# Reading a nanobody interface with ribosomal protein bS18

The target was bacterial small ribosomal subunit protein bS18: MKLKMSSRLLKKKARRTAQTQKRNCKFCSSEQVRESLDYKNVNLLKGFITERGKILPARISGTCAKHQRVLSTEIKNARIMALLPFTSGQLA

The starting nanobody, numbered sequentially rather than by an antibody scheme, was: QVQLVESGGGVVQPGRSLRLSCAASPFTFSYFDMGWYRQAPGKQRELVARISDSGSSTNYADSVKGRFTISRDNSKNTMYLQMNSLKPEDTAVYYCAALLGTGDEIYPVHWGQGTQVTVSS

The predicted pose of the binder on its target:
């Protein structure tokens, strides 16, 4: 009985955490935003980088792990295409 | 870079109204939730009002509910806070912020510089 109740509490906490992160992730909650996630859409990408040009950590932005990988790739592509700056003091 | 600039602050008597504006520099403003925060002297910065990216959903701190109204105009990249029936307790620096996250976990990811609101007789 005690393990059954503990397991139910853990399931509830895990579900709430996963749903909260999905709701927090802008790319999970909005198809329009997800479809706009592209290295050429510089105005969208600017919202996910700091003043110094660093990519916002997923913990700060609420972006899920899947979309954080895509976002990072698109930002790096935009840097290569000279549409966004590299981080200050780290470029050669 | 993303810039948020507040305006409309000032000194007013209790019971009067002010309207704050937050003008965003070019980024895809319509993709982000926005919020107003305030920080009174000696206190922590607190969320006052939040508005969803489309403007269809709003949330307010209990202390301002019924008196303050948040709105946005995505075509102008501008957010507003209408503050009615102002009280001395509303005295603070008001900041606009671009937000990520939803529900119980809100992450302010860009901040304005702040505008002072003072309510005193």
């Amino acid at each position: 009985m005690k393990l059954k109740m503990s397991s139910r509490l853990l399931k509830k906490k895990a579900r709430r955490t996963a749903q909260t992160q999905k709701r927090n992730c802008k790319f999970c909650s909005s198809e329009q935003v997800r479809e706009s996630l592209d290295y050429k859409n510089v105005n969208l990408l600017k919202g996910f980088i700091t003043e110094r040009g660093k990519i916002l950590p997923a913990r700060i932005s609420g972006t899920c792990a899947k979309h954080q990988r895509v976002l990072s790739t698109e930002i790096k592509n935009a840097r290569i295409m000279a549409l966004l700056p590299f981080t200050s003091g780290q470029l050669a | 870079q993303v810039q948020l600039v507040e305006s409309g602050g000032g000194v007013v008597q209790p019971g009067r109204s002010l309207r704050l504006s937050c003008a965003a520099s070019p980024f895809t403003f319509s993709y982000f939730d926005m919020g107003w925060y305030r920080q009174a002297p000696g206190k922590q910065r607190e969320l006052v009002a939040r508005i969803s990216d489309s403007g269809s959903s709003t949330n307010y701190a209990d202390s301002v509910k019924g008196r303050f109204t948040i709105s946005r105009d995505n075509s102008k990249n501008t957010m507003y806070l209408q503050m009615n029936s102002l009280k001395p307790e509303d005295t603070a620096v008001y900041y606009c912020a671009a937000l990520l996250g939803t529900g119980d976990e809100i992450y302010p990811v860009h901040w304005g510089q702040g505008t002072q609101v003072t309510v005193s007789s």

All structures and binding effects described here were predicted by computation, and none was measured.

## The CDR1 and CDR3 loops

The first mutant, P26->E + H110->V, was predicted to weaken binding. In the starting nanobody, P26 in CDR1 only grazed the target's N43 and K46, while H110 in CDR3 hydrogen-bonded to the backbone of target G47. The mutant could not be placed with confidence. A valine side chain cannot make that bond, which may explain the loss, though the glutamate could also have contributed. The starting design remained the current lead.

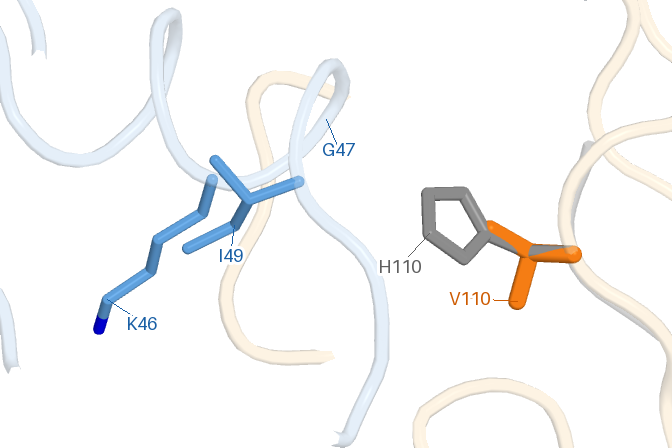
H110->V overlaid on the earlier pose, with the old side chain in gray, the new one in orange and target K46, G47 and I49 in blue. The close-ups each come from a single predicted structure, whose polar contacts are dashed; some don't hold up in repeat predictions, and the text doesn't count them.

The G101->E + T102->Y mutant was expected to lose affinity. In CDR3, G101 lay lightly against target N24 and S61, and T102 hydrogen-bonded to N24 and the backbone of R23. No reliable pose emerged afterward. Both substitutions added bulk, so the loop may no longer have fitted against this surface.

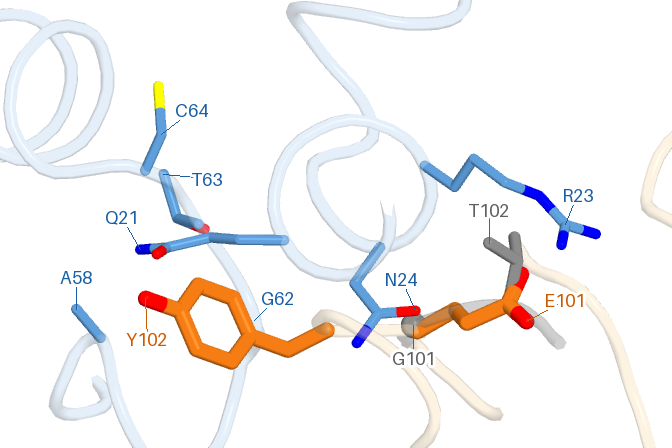
G101->E + T102->Y overlaid on the earlier pose, near target R23, N24 and G62.

Once Y31->H was made, the modelled interaction was undermined. The CDR1 tyrosine had rested against target Q32, V33 and L44 and hydrogen-bonded to S36, whereas the histidine mutant had no trustworthy pose. A smaller, more polar ring was probably a poorer partner for the greasy valine and leucine.

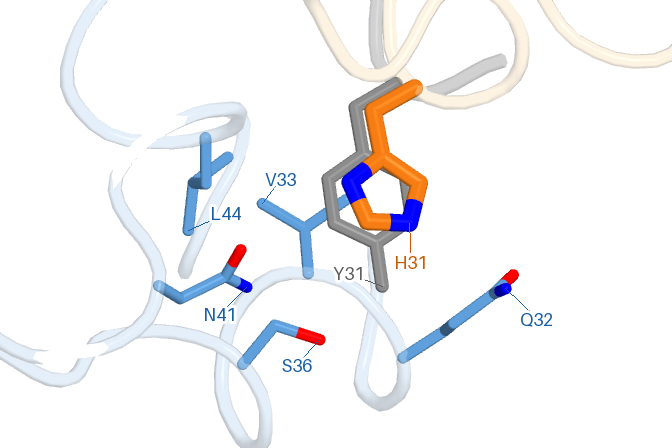
Y31->H among target Q32, V33, S36 and L44.

When Y31->D + T102->Y was introduced, the predicted complex was far weaker. The mutant's placement was too uncertain to read contacts from. It put a charge where the binder had met target V33 and L44, and a large ring where it had bonded to R23 and N24. Either could have been costly.

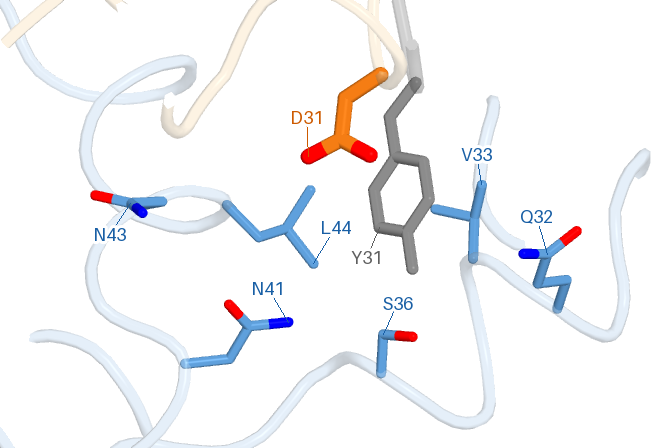
Y31->D overlaid on the earlier pose, near target V33, S36 and L44.

The short version for Y31->F + G103->D: much better predicted binding. F31 gave up the hydrogen bond to target S36 but stayed against V33 and L44, and its backbone bonded to K26. In CDR3, where glycine had merely brushed target N24, D103 formed a salt bridge with R23 and a backbone hydrogen bond to N24.

The pose also shifted. Binder T28 settled against target L44, binder G101 gained a backbone bond with target I60, and binder T102 lost a hydrogen bond to target N24. Neither substitution could be credited alone, and both were carried into the current lead.

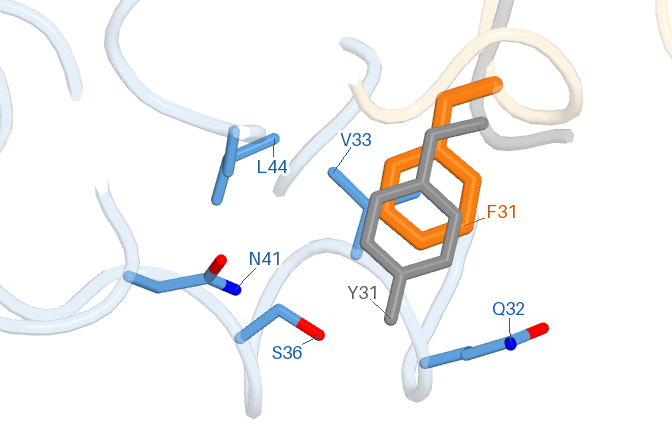
Y31->F beside target V33, S36 and L44.

## CDR3 along target R23, N24 and I60

After D103->Y, computed binding was worse than that of the current lead. The tyrosine only skimmed target N24, losing both the backbone hydrogen bond there and the salt bridge with R23. This single substitution showed that the aspartate mattered, most likely because its negative charge complemented the arginine.

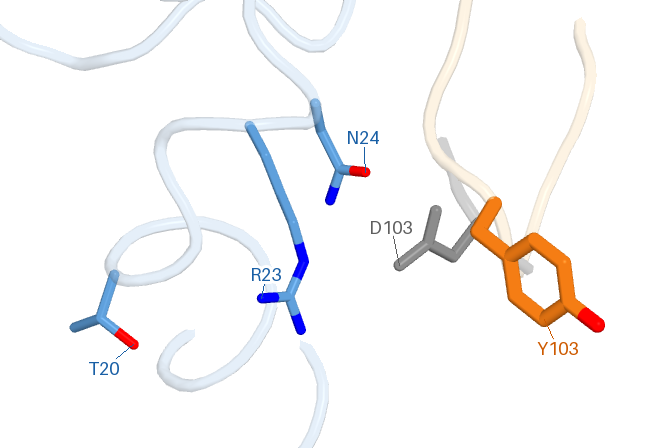
D103->Y near target T20, R23 and N24.

The prediction for D104->Q + Y107->N was stronger binding. Binder D104 had paired with target R16 in the starting design, but it had no stable partner in the current lead, and neither did Q104. N107 kept the tyrosine's contact with target I60 and added a hydrogen bond to its backbone. That was the visible difference, although removing the charge at 104 may also have helped. This mutant became the current lead.

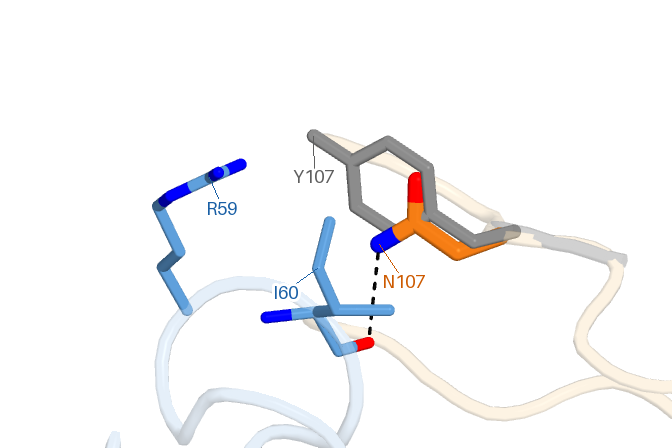
Y107->N beside target R59 and I60.

The T102->S + N107->Y mutant lost predicted affinity. Serine sat against target N24 just as threonine had, while the restored tyrosine touched target I60 without bonding to its backbone. This hinted that tyrosine suited position 107 less well, though a cost from the serine could not be excluded.

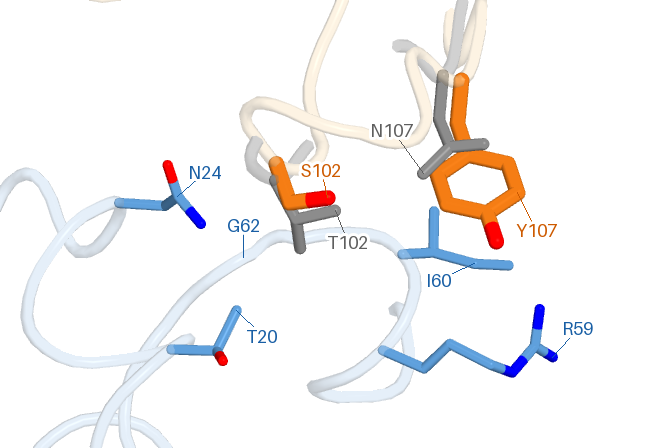
T102->S + N107->Y with target T20, N24, R59 and I60.

## Around target K26 and the stretch from N43 to F48

With T28->Y + F32->L in place, the computed interaction was weakened. Binder T28 had lain against target N43 and L44, sharing a backbone-to-backbone hydrogen bond with N43, and Y28 retained only the packing against N43. Binder F32 had covered target G47 and F48, but L32 found no lasting contact. Both changes loosened CDR1 in the model, so either may have been responsible.

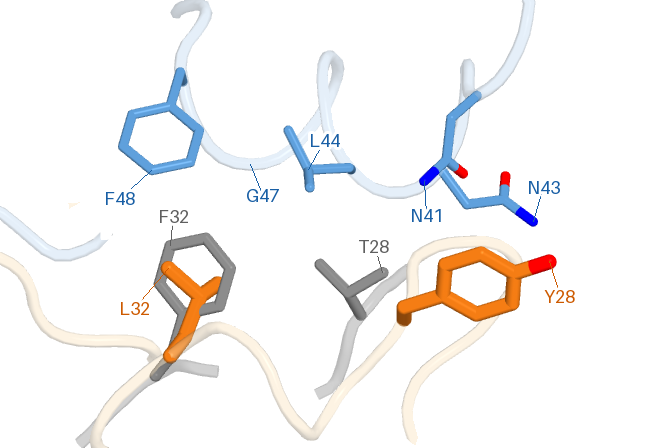
T28->Y + F32->L near target N43, L44, G47 and F48.

When P26->N + T28->H was introduced, the modelled complex was about as tight as before. N26, like the proline, hardly reached target N43 and K46. H28 lost contact with target L44 but preserved the packing and backbone bond with N43. A bond between backbones can survive a change of side chain, which may explain the tolerance. The current lead was kept.

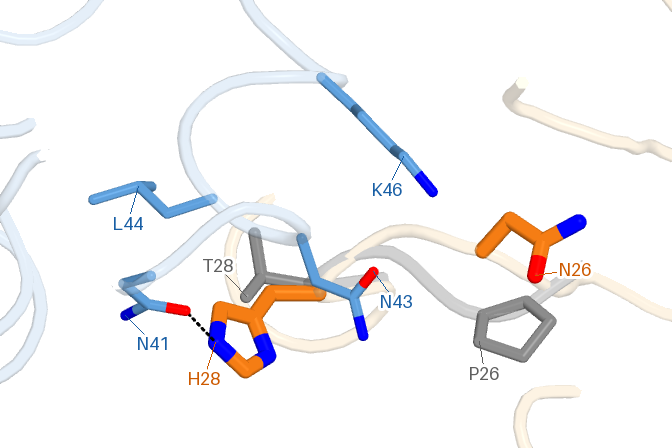
P26->N + T28->H near target N43, L44 and K46.

The short version for D53->N + G101->E: binding was expected to be worse. D53 in CDR2 had formed a salt bridge with target K26, which the neutral asparagine scarcely touched. Binder G101 had skirted target N24, I60, S61 and G62, while E101 stayed near only N24, and the pose moved. Lost charge pairing and a crowded CDR3 were both plausible causes.

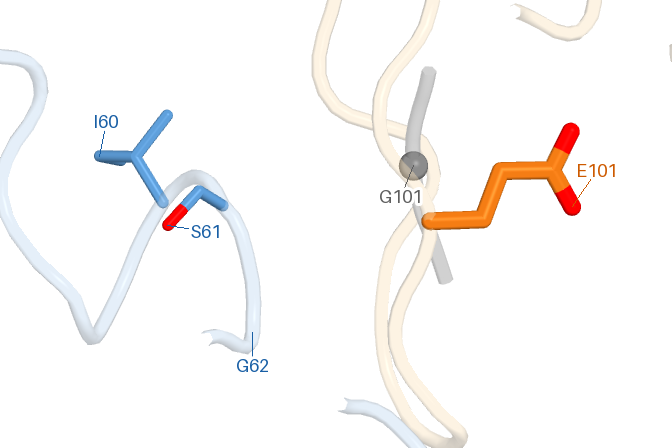
G101->E beside target I60, S61 and G62.

After F32->W, predicted binding was far worse than that of the current lead. Tryptophan still lay on target G47 and F48, and binder F31 even gained packing against target K26 and F48. However, binder T28 lost its packing with target N43 and L44, as did binder L100 with target K26. The larger ring seemed to hold its place at the expense of other parts of the interface.

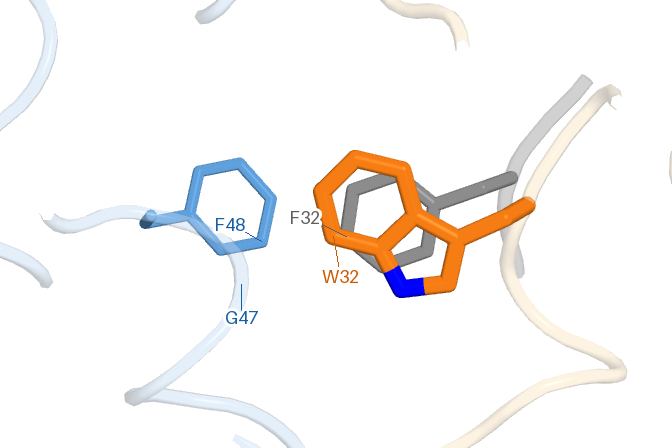
F32->W against target G47 and F48.

F31->I was predicted to strengthen binding. Isoleucine kept the backbone bond to target K26 and the contact with V33, while trading L44 for F48. Nearby, binder T28 regained a hydrogen bond to the backbone of target L44 but stopped packing against N43, and binder F32 let go of target F48. A compact, branched hydrophobic side chain apparently fitted this patch better than a flat ring. The mutant became the current lead.

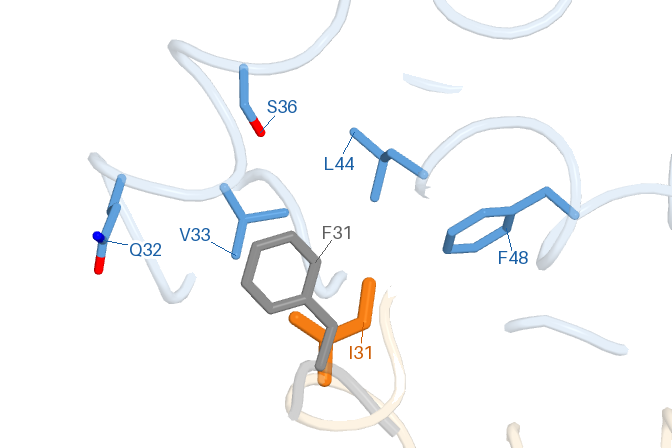
F31->I among target V33, L44 and F48.

## The nonpolar surface at target V33, F48 and I60

The L100->Q + D103->Y mutant was expected to lose a great deal of affinity. Binder L100 had nestled against target K26, F48 and S61, and D103 had held target R23 and N24. No dependable pose was found for the mutant. D103->Y alone had already hurt an earlier design, so the larger drop suggested an added cost from making position 100 polar.

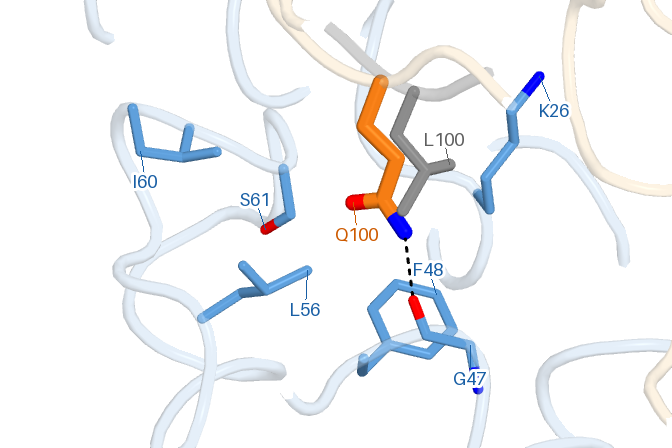
L100->Q among target K26, F48, L56 and S61.

Once N107->L was made, the modelled interaction was roughly preserved. Leucine lost the hydrogen bond to target I60 and made only glancing contact there. Meanwhile, binder G101 gained a backbone bond with I60, and binder D103 came up against target T20. The asparagine's bond therefore looked dispensable, perhaps because the loop compensated. The current lead kept N107.

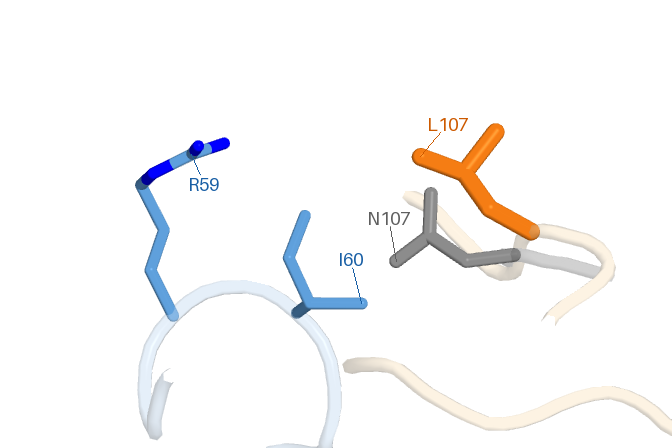
N107->L beside target R59 and I60.

When F27->N + I31->Q was introduced, the computed complex was much weaker. In CDR1, F27 had leaned on target K46, and I31 on target V33 and F48. The mutant could not be positioned reliably. Both substitutions exchanged nonpolar surface for an amide that is costly to bury, a likely reason for the drop, though their shares were not separated.

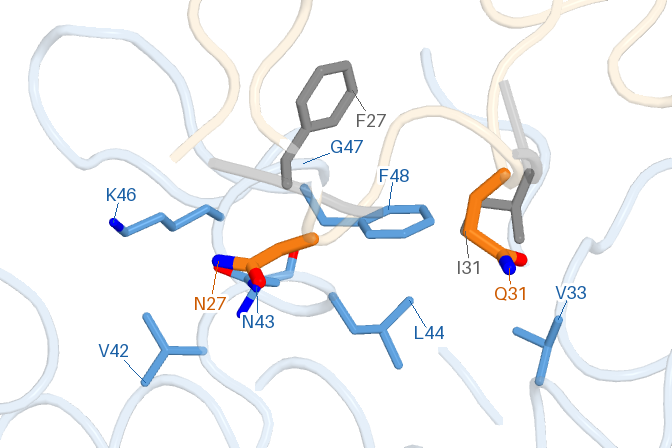
F27->N + I31->Q overlaid on the earlier pose, near target V33, K46 and F48.

## The whole interface

The best design overall was the one produced by F31->I. It differed from the start by Y31->I + G103->D + D104->Q + Y107->N, had a confidently modelled interface and was predicted to bind far better.

Its sequence was: QVQLVESGGGVVQPGRSLRLSCAASPFTFSIFDMGWYRQAPGKQRELVARISDSGSSTNYADSVKGRFTISRDNSKNTMYLQMNSLKPEDTAVYYCAALLGTDQEINPVHWGQGTQVTVSS

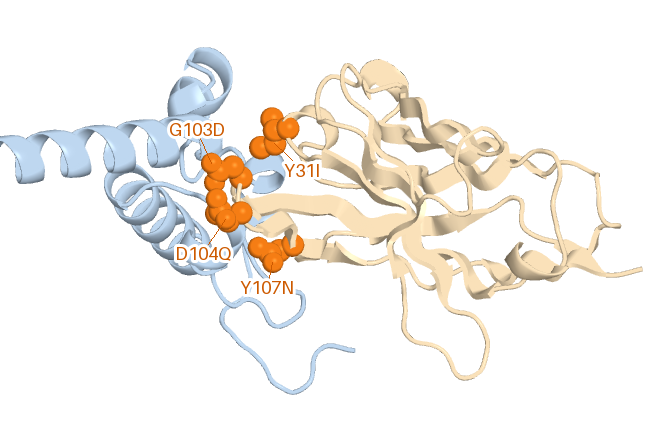
The final complex, with the target in pale blue, the binder in pale orange and the side chains that differ from the start as orange spheres.

In CDR1, the predictions favored a hydrophobic residue at position 31 against target V33 and F48, with isoleucine the best of those tried. They favored phenylalanine at 32, over target G47, and retained F27 against target K46. Position 28 bonded to target N43 through its backbone and appeared to accept histidine as well as threonine.

For the target's basic residues, the predictions favored acidic partners: binder D103 for R23 and, on less direct evidence, binder D53 for K26. The preferred CDR3 also kept a nonpolar L100 against target F48, small residues at 101 and 102 near target N24, and H110 bonded to the backbone of target G47. At 107, beside target I60, asparagine and leucine did about equally well, while tyrosine seemed less suitable.

The clearest things to avoid were tryptophan at 32, polar or charged residues at 31, and tyrosine in place of the aspartate at 103. Bulk at 101 and 102, polar residues at 27 and 100, and the loss of D53 or H110 also accompanied weaker predicted binding, but only in paired substitutions, so those warnings were less certain.